# Swapping side chains on a minibinder against rubrerythrin

The target was rubrerythrin from a Bacteroidota bacterium, possibly just one domain of it.

Target sequence: MDTKDKVIEVLKTAILIERRGKAFYAQAARQSKSEATRQIFEMMAEEEEAHISFLEEQFRNYVANHEFTSGYSVPEEDDSEVERLIGQVKNEIDAAGYEAAAISAAIDFENRAIKLYSKRAEEATDEKEKAAYKMLADWEKTHHHLLYRLNEDLKERIWNDNNFWPF

Starting binder: NEEEEEELLEAAFRAIRELAQESKEAGGAISAEDLAELFKEVIQALENPDEEEALEALRSLIRRIRRLIARARRRRQ

All structures and effects on binding described here were computed, not measured in a laboratory.

## E2F

As far as binding the target goes, E2F was predicted to be neutral. Binder position 2, at the start of helix 1, only grazed target R19 with either side chain, so the ring apparently had little to bury against. The starting design remained the reference.

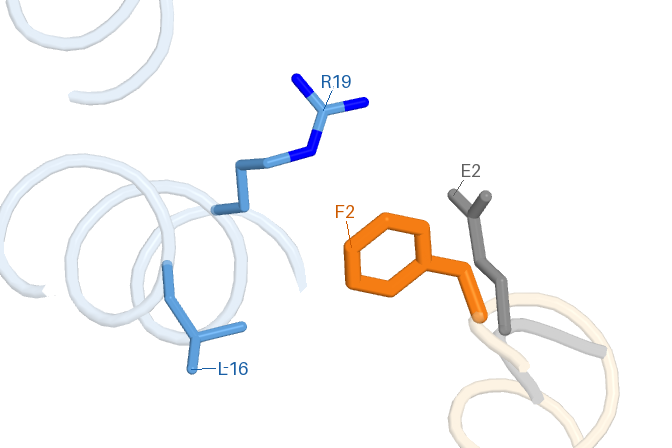
E2F near target L16 and R19, with the old side chain gray, the new one orange and target residues blue. The close-ups each come from a single predicted structure, whose polar contacts are dashed; a bond that most other predictions lack is treated as absent in the text.

## K40V, V42I and I43M

For the K40V, V42I and I43M variant, predicted affinity declined. In binder helix 2, V40 kept the lysine's contacts with target A105 and D108, but I42 lost target F24, and M43 lost A105 while retaining F24 and F109. These swaps preserved greasy character but may have spoiled the fit, and none was kept.

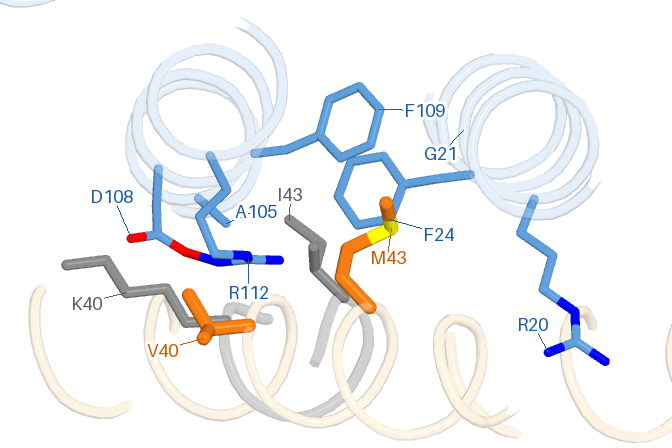
I43M and K40V with target F24, A105, D108 and F109.

## A36L

The prediction for A36L was little change in affinity. The larger helix 2 side chain traded target A101 for S104 and A105, while binder K40 lost A105. Contact seemed to be redistributed rather than added, and the reference stood.

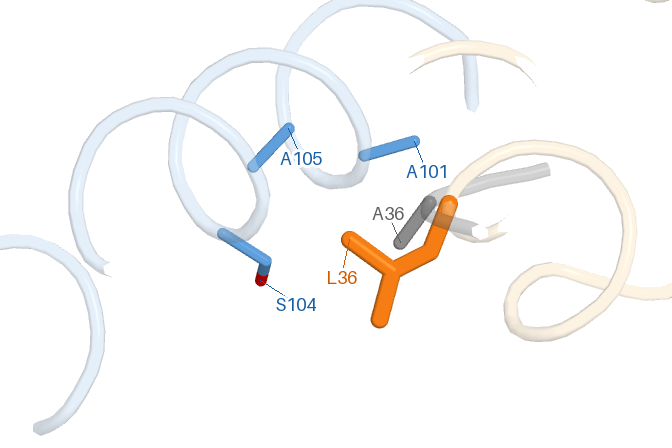
A36L with target A101, S104 and A105.

## A54Q

In terms of predicted binding, A54Q was neutral. Like alanine, glutamine at this helix 3 position merely brushed target R20, so its extra length found no firm partner. It was not adopted.

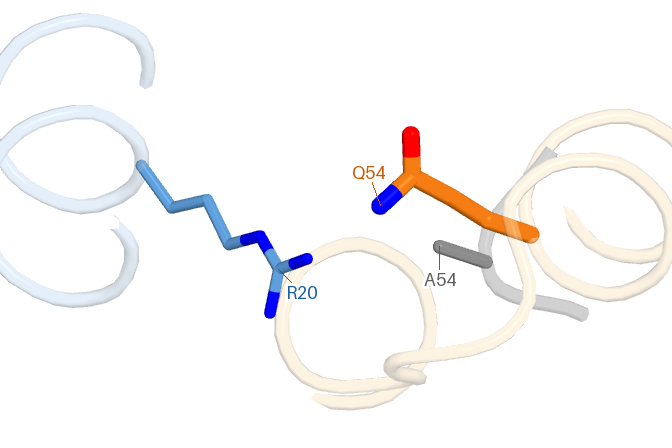
A54Q beside target R20.

## F13L, K40Y and P49E

With F13L, K40Y and P49E, modelled affinity fell. In binder helix 1, L13 kept target F24, Q27 and A28 and made a backbone hydrogen bond to Y98, but lost Q31. Y40 added a hydrogen bond to target S104, and E49, in a loop, reached target T13. Losing the F13 ring or the proline's rigidity might have outweighed these gains. The candidate was dropped.

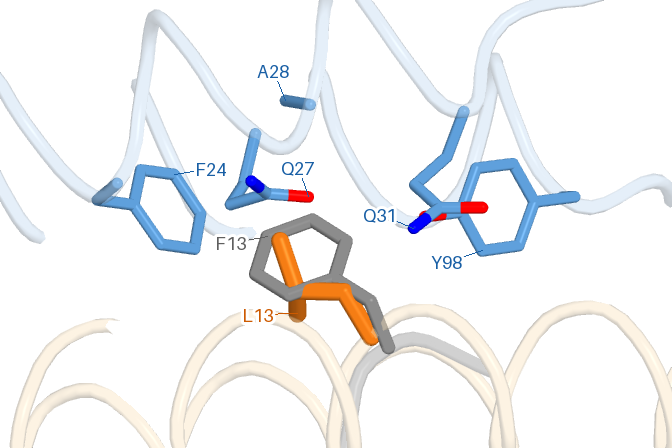
F13L with target F24, Q27, A28, Q31 and Y98.

## R17K, A32V and I43V

R17K, A32V and I43V together registered as a probable no-change in predicted affinity. Binder K17 preserved the arginine's hydrogen bond to the target Q31 backbone and its contact with Y98, and also met K33. V32 extended from target A96 to A100 and A101, while the shorter V43 gave up A105. These conservative swaps seemed tolerable, but the reference stayed.

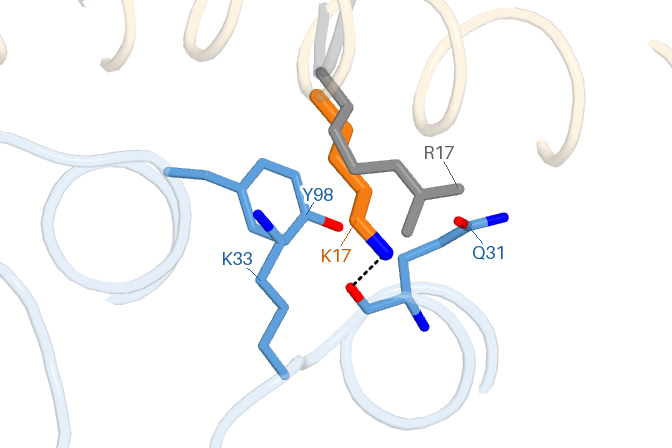
R17K with target Q31, K33 and Y98.

## A54D

For binding to the target, A54D was predicted to be detrimental, although the aspartate formed a salt bridge with target R20. Binder I16 lost target Y98 and V42 lost F24, but that also happened with the neutral A54Q, so the contacts did not explain the decline. Aspartate's poor helix propensity and the cost of stripping water from its charge were possible causes. The swap was discarded.

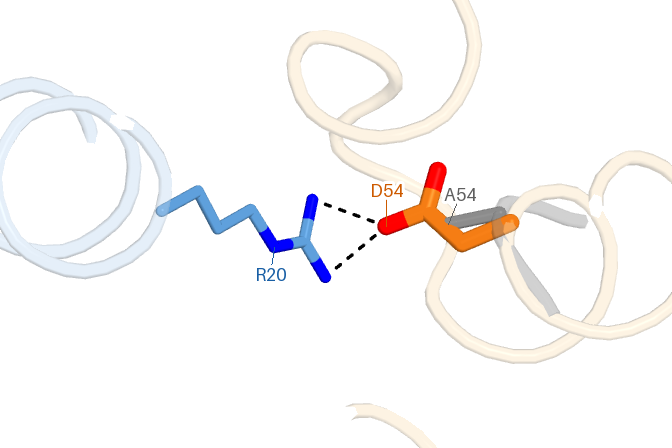
A54D beside target R20.

## L9E, A20I and L46Q

For the L9E, A20I and L46Q variant, predicted affinity dropped sharply. Binder E9 lost target Q27 but hydrogen-bonded to the F24 backbone, and I20 settled against target Y98. Q46 kept its hold on target R20 but lost F24, as did binder V42. Replacing both leucines with polar residues plausibly stripped hydrophobic cover from around that ring. Nothing was carried forward.

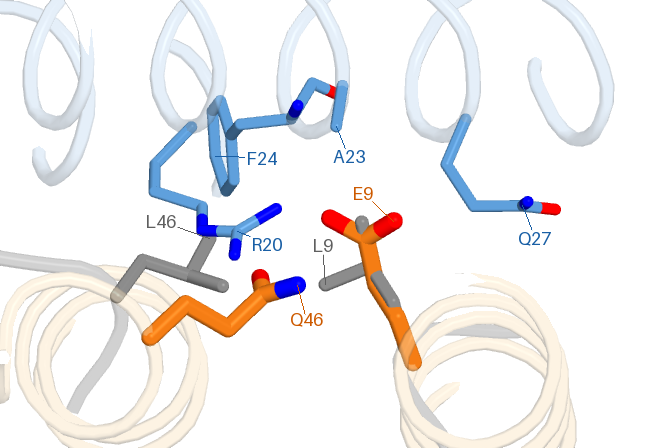
L9E and L46Q with target R20, A23, F24 and Q27.

## E2Q, L9E and E51W

The model flagged E2Q, L9E and E51W as a possible affinity loss. Neither binder Q2 nor W51 made a lasting target contact, and E9 kept target Q27 but lost A23. L9E had now appeared in two weaker candidates, suggesting that a charge suited this spot poorly, though it was never tested alone. The reference was unchanged.

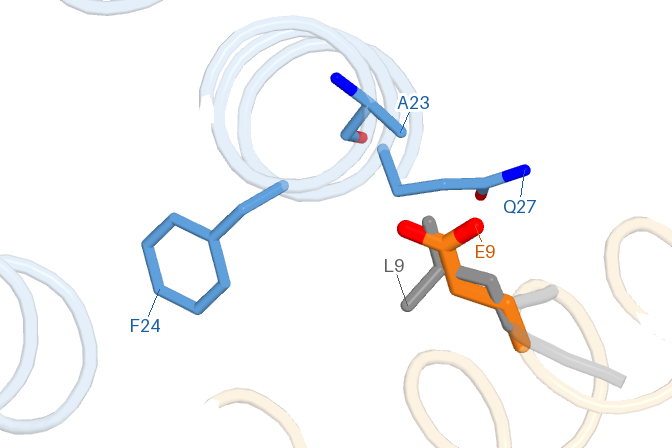
L9E with target A23, F24 and Q27.

## F13Q, A32V and I43V

Where predicted binding was concerned, F13Q, A32V and I43V were jointly detrimental. Binder Q13 hydrogen-bonded to the backbone of target F24 and A28 but lost the ring's snug contact with A28 and Q31. V32 only skimmed the target, and V43 again lacked A105. Both valines had been tolerated alongside R17K, making the polar glutamine the likeliest cause. The set was dropped.

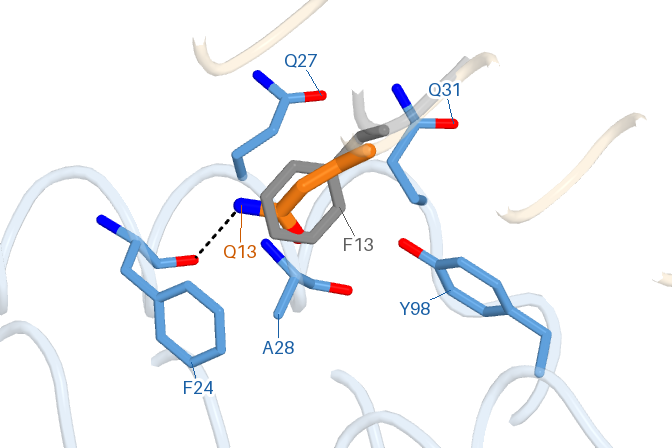
F13Q with target F24, Q27, A28, Q31 and Y98.

## E2H

For the E2H variant, computed affinity held steady. Histidine lost the glutamate's faint touch on target R19, again suggesting that binder position 2 lay outside the working interface. It was not kept.

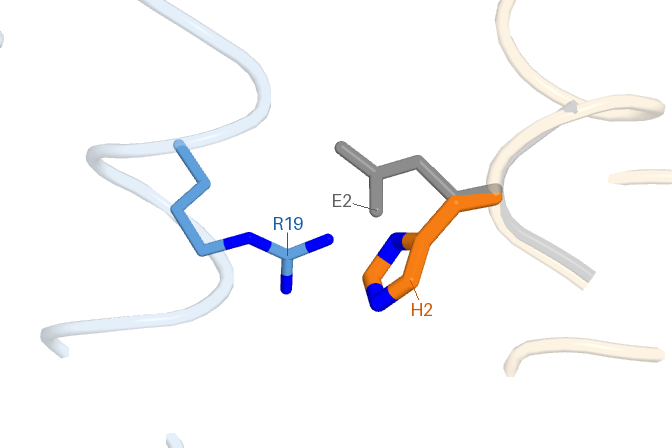
E2H near target R19.

## A32V

A32V alone drew a prediction of essentially unchanged affinity. At the start of binder helix 2, valine added target A100 and A101 to the existing A96 contact. That modest extra coverage was apparently too little to matter, and the starting design remained the reference.

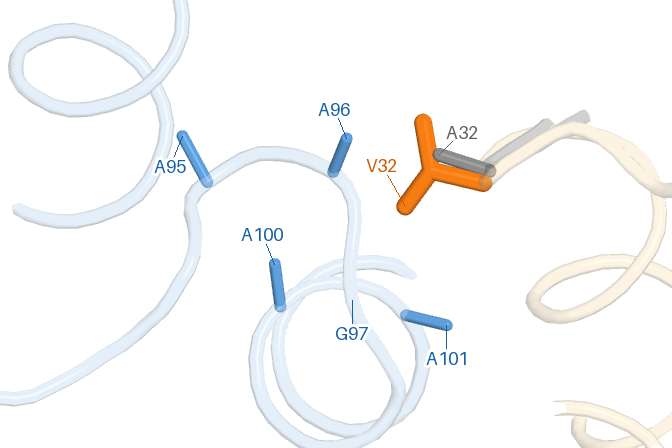
A32V with target A95, A96, G97, A100 and A101.

## A54Y

As for binding the target, A54Y was predicted to be beneficial. The tyrosine lay against target R20, which alanine had scarcely reached. Binder L46 also gained target F109, although E5 lost its salt bridge to R20. An aromatic face can cover an arginine's aliphatic stem or attract its charged group, which may explain why tyrosine helped where glutamine and aspartate had not. This candidate became the reference.

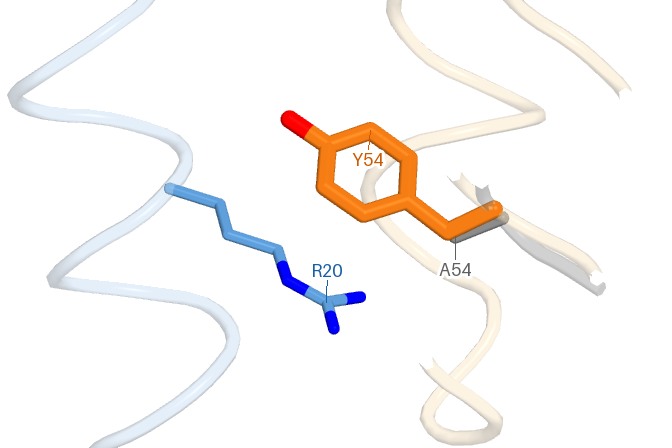
A54Y beside target R20.

## F13M, Q21D and A32V

With F13M, Q21D and A32V added, predicted affinity improved. Binder M13 lost target Q31 but kept F24, Q27 and A28, presumably because methionine is both greasy and flexible. D21, in helix 1, formed a salt bridge to target K33 where glutamine had made no steady contact, and V32 again covered target A96, A100 and A101.

Elsewhere, binder E5 regained its bridge to target R20, binder R17 paired with target E99, and binder A20 met target Y98. A32V had been neutral on the starting design, but the credit here could not be divided. All three swaps joined A54Y in the new reference.

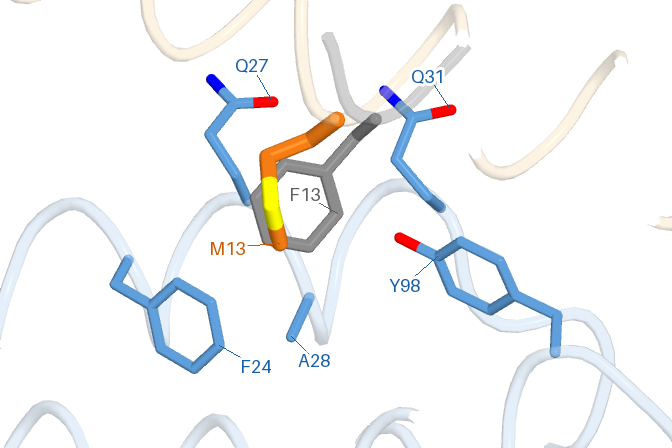
F13M with target F24, Q27, A28, Q31 and Y98.

## R17Q, A29P and L46M

The forecast for R17Q, A29P and L46M was no real shift in affinity. Binder Q17 lost the salt bridge to target E99 but escaped the like charge of K33 and added a hydrogen bond to Q31, perhaps an even trade. P29, in a loop, stayed clear of the target, and M46 preserved the leucine's contacts with target R20, F24 and F109. The reference stood.

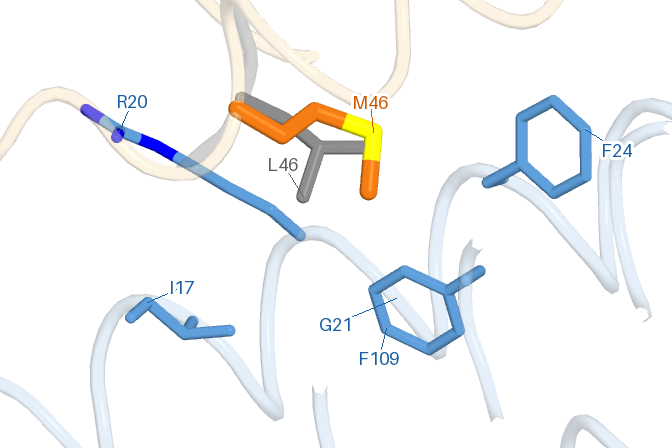
L46M with target R20, F24 and F109.

## E5K, K24A and I43Q

For target binding, E5K, K24A and I43Q were predicted to be harmful. Binder K5 replaced a salt bridge to target R20 with a like charge, and A24 gave up a faint touch on target D94. Q43 hydrogen-bonded to target R112 and the A105 backbone, but both it and binder L46 lost target F109. Repulsion and an uncovered ring were each plausible causes, and the swaps were discarded.

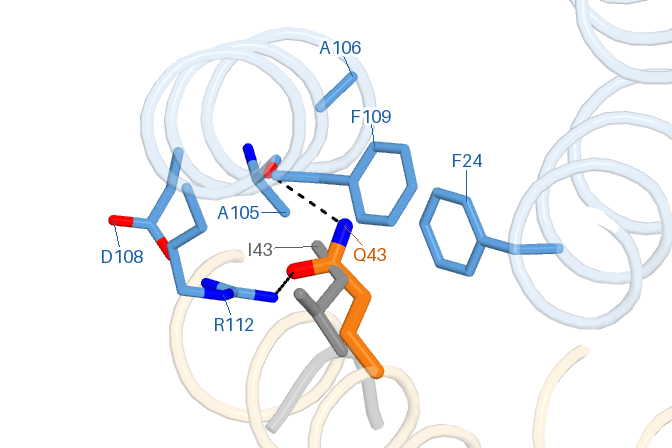
I43Q with target F24, A105, F109 and R112.

## M13Q, L35Y and E51D

For the M13Q, L35Y and E51D variant, modelled affinity fell steeply. Binder Q13 lost target A28, Y35 remained marginal near target A96 and A101, and D51 gained a salt bridge to target R20. Glutamine at position 13 again accompanied a decline, though the small contact changes did not account for its size. The reference was retained.

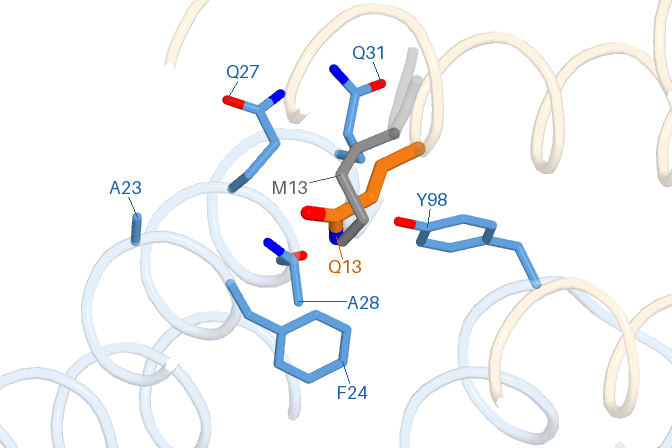
M13Q with target F24, Q27 and A28.

## The final design

The best design overall carried F13M, Q21D, A32V and A54Y. It was predicted to bind better than the start, with a confidently modelled interface.

Final binder: NEEEEEELLEAAMRAIRELADESKEAGGAISVEDLAELFKEVIQALENPDEEEYLEALRSLIRRIRRLIARARRRRQ

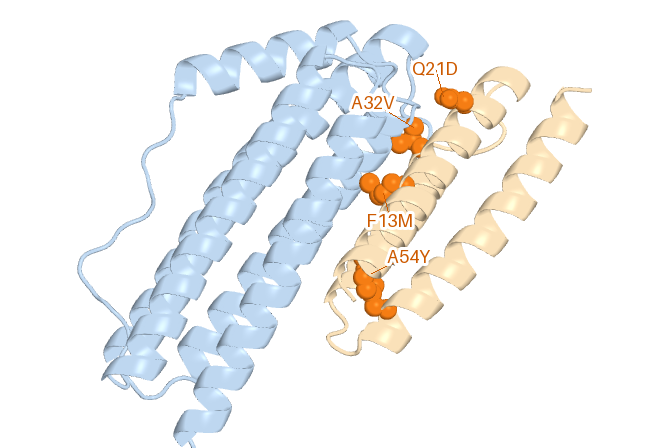
The final complex, with the target pale blue, the binder pale orange and side chains that differ from the start as orange spheres.

## What this target wants

The predictions favored a hydrophobic center around target F24, Y98 and F109, supplied by binder M13, I16, F39, V42, I43 and L46, with L9 alongside on target A23. F39 and I16 were never varied, so their importance was inferred from contacts alone. The better designs had phenylalanine or methionine at binder position 13. Position 43 tolerated valine and position 46 methionine, while alanine or valine at 32 and alanine or leucine at 36 suited the target's alanine-rich stretch.

At the rim, the predictions favored tyrosine at binder position 54 against target R20, the only swap that helped by itself. The best design also paired binder E5, R17, D21 and E47 with target R20, E99, K33 and R112, respectively.

The predictions argued against aspartate at binder position 54 and, on evidence from combined swaps, against lysine at 5 and polar residues at 9, 13, 43 and 46. Varying position 2 gained nothing. New hydrogen bonds and salt bridges often appeared in candidates predicted to be weaker, so they seemed a poor exchange for hydrophobic contact.